# Fitting a helical minibinder to RecR

The surface covered by this binder lies on the recombination protein RecR from Treponema denticola. It has two parts: a stretch of loops and short helical turns presenting proline, leucine and glutamate, and a neighboring helix carrying leucine and tyrosine.

Target sequence: MNAIDAVIDSFSRLPGIGHKSAARIAYHLLKQGPADALRLAEAVSTLHEKIHPCTICGSYTEDEICSICADETRDRATICVVGFPQDVNTISSIPEYRGLFHVLGGLIAPLEGIGPDQLHISELIRRIHEGGITEVILATNPTIEGDTTALYIQKILQDLPVNITRLASGLPVGGDLEYADRLTLARSLNGRIKF

Starting binder, 74 residues: MSYEEKKEKALANIRKQIYKVYREKGLEAALRYILSDVEFAIEAYKMGIYSAEVYSIVIEVLEELYEELERLGQ

At the start, the binder's A10 in helix 1 and V54 and I57 in helix 3 gathered around the target's L111, while N13 hydrogen-bonded to the L111 backbone and to E112. F40 in helix 2 lay against the target's Y152, and I49 and Y50 in the following loop met its L151 and P110, respectively. Throughout, residues numbered above 100 belong to the target, and the others to the binder.

Each step made one replacement in the running best and was judged against it. All structures and effects on binding were computed rather than measured, and they may be mistaken.

## Step 1: D37A

D37A, in helix 2, gave a poorer predicted binder. The aspartate had no stable contact with the target, and the alanine only grazed I144. The binder also adopted a different pose, so the aspartate may have helped to set its orientation indirectly. D37 was retained.

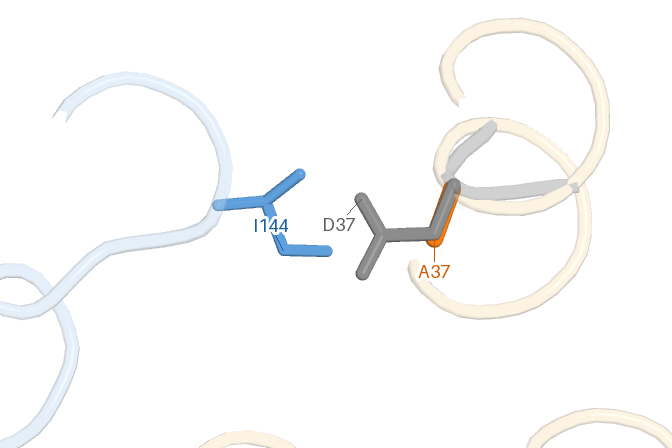
D37A near the target's I144, with the old binder laid onto the new pose, the old side chain in gray, the new one in orange and the target residue in blue. Only one of the repeated predictions is pictured each time, with dashes for its possible hydrogen bonds; the text follows the consensus of the predictions, so the two can differ.

## Step 2: Y50H

Predicted affinity decreased with Y50H, in the loop between helices 2 and 3. Tyrosine had rested against the target's P110, whereas histidine formed a hydrogen bond to T148. Aromatic rings stack well on proline, and the new bond probably did not repay the lost packing. The tyrosine stayed.

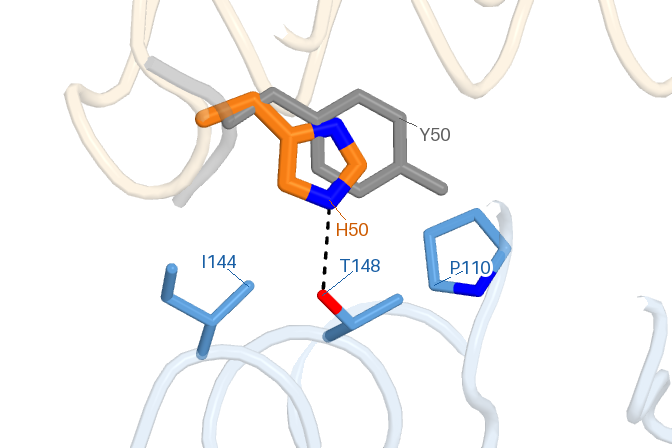
Y50H with the target's P110, I144 and T148.

## Step 3: I14M

I14M, in helix 1, was predicted to be neutral and was not kept. Isoleucine had brushed the target's P110 and G113, and methionine brushed only P110. The binder's N13 lost its bond to the L111 backbone and its packing on E112 but settled against G113, with no evident net cost.

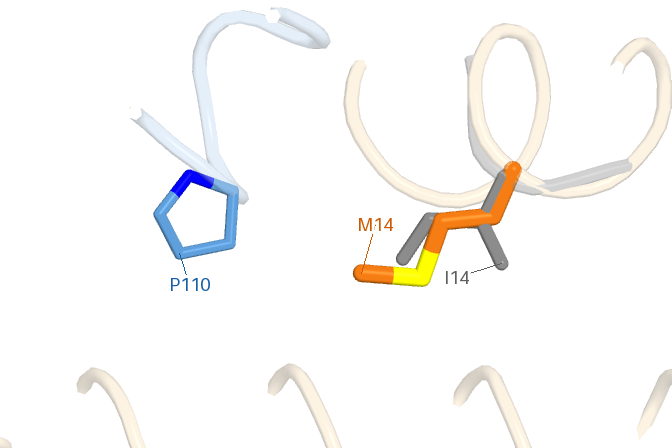
I14M beside the target's P110.

## Step 4: M47A

M47A, in helix 2, outperformed the starting design in silico and became the running best. Neither methionine nor alanine made a persistent contact with the target, so the contacts did not explain the gain. Alanine favors helices, which offers one possible indirect reason.

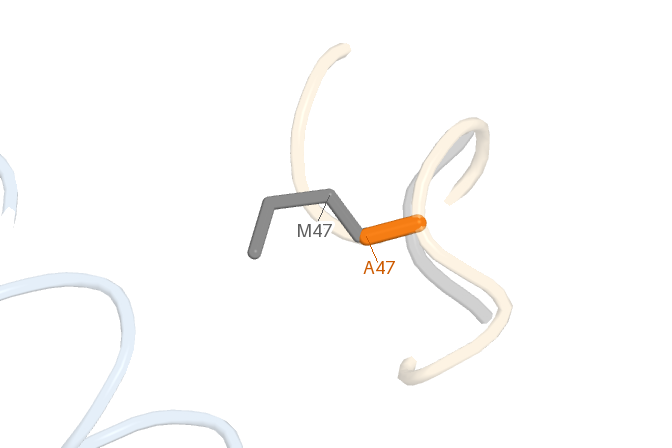
M47A, with no target residue near enough to be drawn.

## Step 5: I14Y

With I14Y, predicted affinity decreased sharply, and the replacement was discarded. Where isoleucine had only skimmed the target's P110 and G113, tyrosine pressed against P110 and hydrogen-bonded to its backbone. Added contacts do not explain such a loss. Since flexible methionine had been tolerated, this position may have lacked room for a rigid ring.

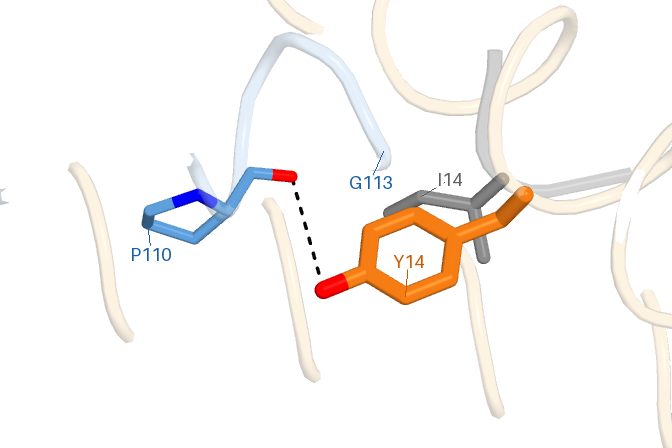
I14Y with the target's P110 and G113.

## Step 6: Y50V

The loop replacement Y50V produced a far poorer predicted binder and was dropped. In the running best, tyrosine lay against the target's P110, I144 and T148, but valine scarcely reached P110. The pose shifted: the binder's F40 left T148 and L151 and met P116, Q17 traded its bond to D117 for contact with G113, and Y33 bonded to Q118. Together with the histidine result, this suggested that a large aromatic ring helped to bridge the two parts of the site.

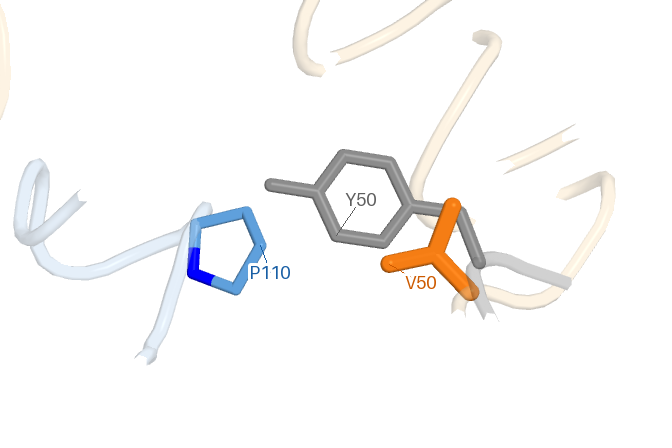
Y50V beside the target's P110.

## Step 7: Y33L

Y33L, in helix 2, left predicted affinity essentially unchanged. Tyrosine had lightly touched the target's G115, P116 and D117, and leucine made no lasting contact. Those glancing interactions apparently contributed little at this stage. The running best kept Y33.

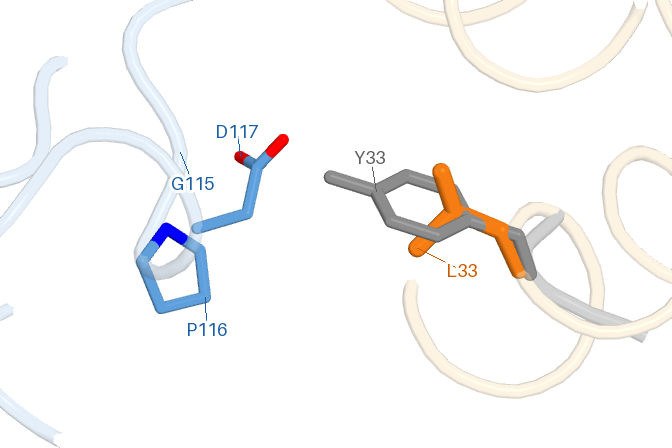
Y33L with the target's G115, P116 and D117.

## Step 8: F40D

F40D, in helix 2, was predicted to be strongly deleterious and was rejected. Phenylalanine had nestled among T148, L151, Y152 and K155 on the target helix. With aspartate, the binder could not be placed reliably, leaving no new contacts to interpret. A likely cause was the cost of stripping water from a charged group on a largely nonpolar patch.

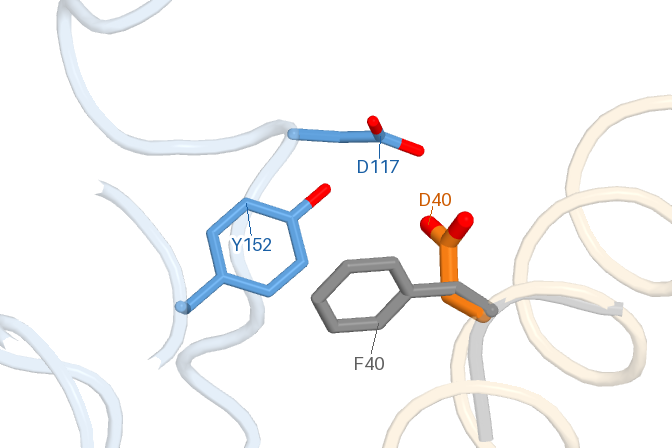
F40D with the target's D117 and Y152.

## Step 9: F40Y

F40Y underperformed in silico by a wide margin, so phenylalanine remained. Tyrosine kept contact with the target's Y152 and reached P116, but gave up T148, L151 and K155. The binder also lost the bond from Q17 to D117 and the packing of V54 against I144. Tyrosine adds only a hydroxyl, which may have been too polar or too bulky for the original seat of the ring.

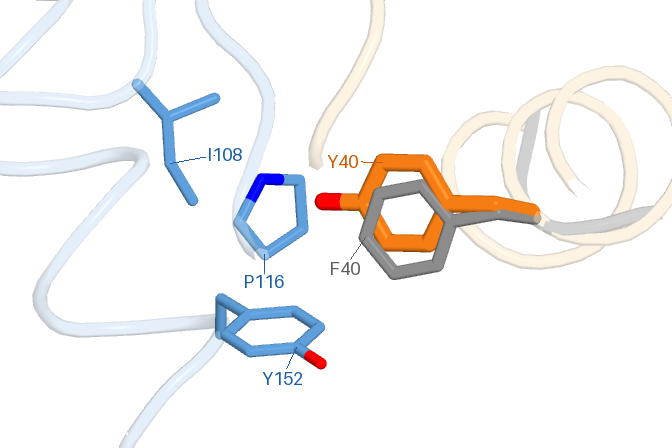
F40Y with the target's I108, P116 and Y152.

## Step 10: N13F

N13F, in helix 1, decreased predicted affinity and was set aside. Asparagine had hydrogen-bonded to the target's L111 backbone and to E112. Phenylalanine lay against E112 and G113 without those bonds, and the binder's V54 came away from L111. Backbone groups and an acidic side chain probably suited a small amide better than a hydrocarbon ring.

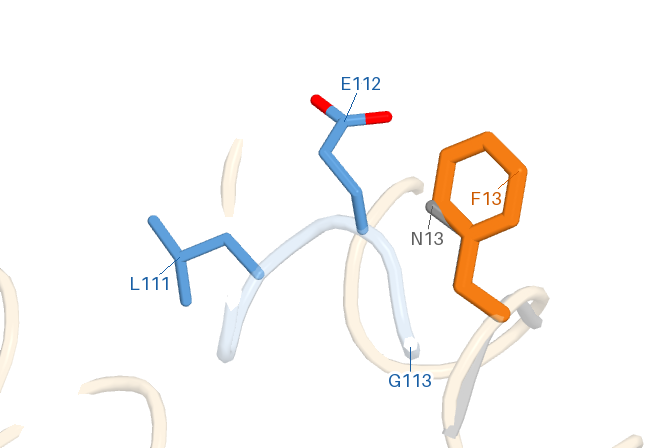
N13F with the target's L111, E112 and G113.

## Step 11: A10I

The design carrying A10I, in helix 1, was a much poorer predicted binder and went no further. Alanine had sat directly against the target's L111, and with isoleucine no dependable binding arrangement emerged. Both side chains are nonpolar, so the likelier problem was a larger, branched group in a tight space.

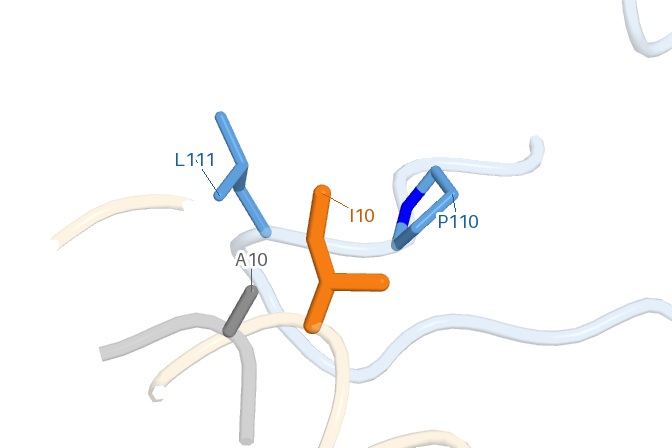
A10I with the target's P110 and L111.

## Step 12: F40A

F40A was predicted to be deleterious and was not adopted. Alanine touched the target's P116 and Y152, losing the ring's contacts with T148, L151 and K155. Elsewhere in the binder, Q17 lost its bonds to D117 and Q118, Y33 engaged Q118, and I49 moved from T148 to I144. Alanine cost less than aspartate or tyrosine had, suggesting that a gap was easier to accommodate here than a polar group.

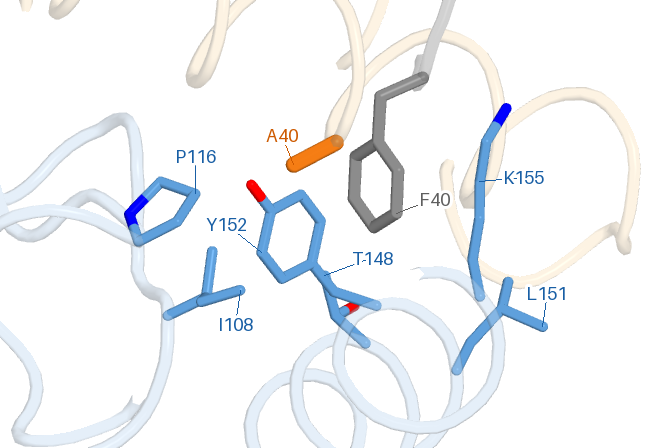
F40A with the target's I108, P116, T148, L151, Y152 and K155.

## Step 13: I57M

I57M, in helix 3, performed about as well as the running best in silico. Methionine leaned on the target's L111 just as isoleucine had, so this contact seemed to tolerate different nonpolar shapes of similar size. Isoleucine was retained.

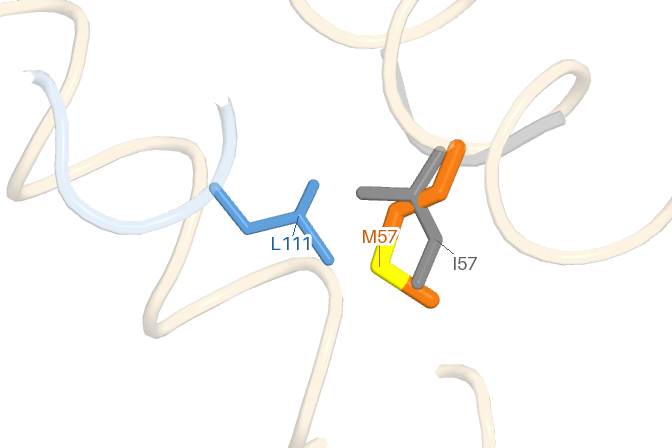
I57M beside the target's L111.

## Step 14: E43N

A large decrease in predicted affinity followed E43N, in helix 2. Glutamate had lain along the target's K155 and formed a salt bridge with it. The shorter, uncharged asparagine only grazed L151 and K155, and the binder's V54 lost contact with I144. Losing both reach and charge pairing plausibly accounted for the result, and E43 stayed.

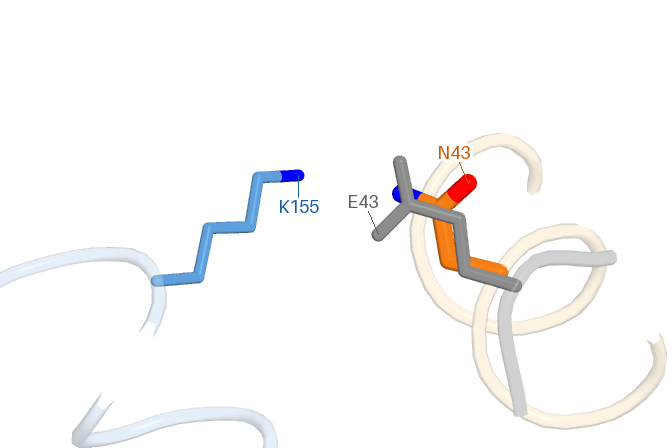
E43N beside the target's K155.

## Step 15: I49E

I49E, in the loop, heavily underperformed in silico and was discarded. Isoleucine had covered the target's D147, T148 and L151, while the glutamate variant yielded no trustworthy placement. The replacement probably removed nonpolar packing and brought a negative charge close to the acidic D147.

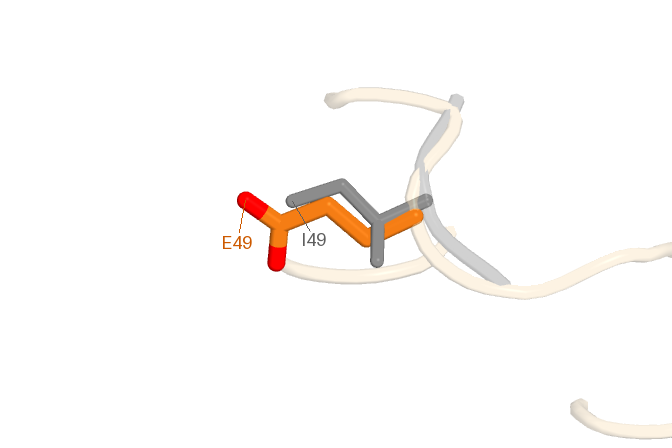
I49E, with no target residue near enough to be drawn.

## Step 16: A44V

A44V, in helix 2, gave a better predicted binder and became the running best. Alanine had hardly reached the target's L151, whereas valine fitted against both T148 and L151, probably filling spare room with its extra methyl groups. Nearby, the binder's I49 gained contact with I144 and V58 with P110, while Y50 released T148 and V54 released I144.

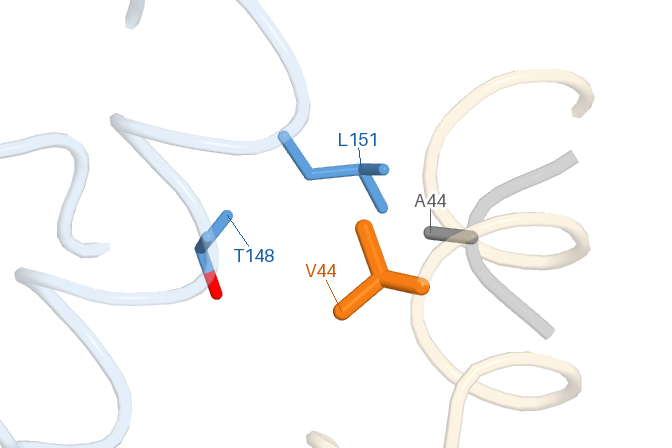
A44V with the target's T148 and L151.

## The final design

The best design overall carried M47A and A44V. It was a far better predicted binder than the start, and its interface was modelled with confidence.

Final sequence: MSYEEKKEKALANIRKQIYKVYREKGLEAALRYILSDVEFAIEVYKAGIYSAEVYSIVIEVLEELYEELERLGQ

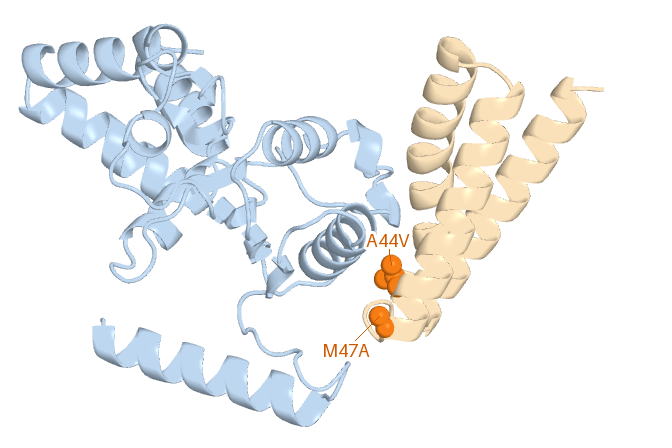
The final complex, with the target in pale blue, the binder in pale orange and the side chains changed by A44V and M47A as orange spheres.

## What RecR wants from a binder

Along the target helix from I144 to K155, the predictions favored close nonpolar packing from the binder: phenylalanine at 40, valine at 44 and isoleucine at 49. They also favored glutamate at 43, paired with K155, and tyrosine at 50, spanning P110 and I144.

Around the target's P110 and L111, the preferred binder offered a small alanine at 10, a hydrogen-bonding asparagine at 13, and isoleucine or methionine at 57. V54 and V58 added nonpolar contact, and Q17 bonded to D117 and Q118, although these positions were never varied. Y33 bonded to D117 in the final model but had been replaceable earlier. Aspartate at 37 and alanine at 47 were preferred without any stable target contact.

The predictions argued against negative charge at 40 or 49, a hydroxyl or a missing ring at 40, smaller side chains at 50, and a short neutral residue at 43. They also disfavored bulk at 10 and aromatic rings at 13 or 14. Added size helped only at 44, where a modest nonpolar increase appeared to fill a gap.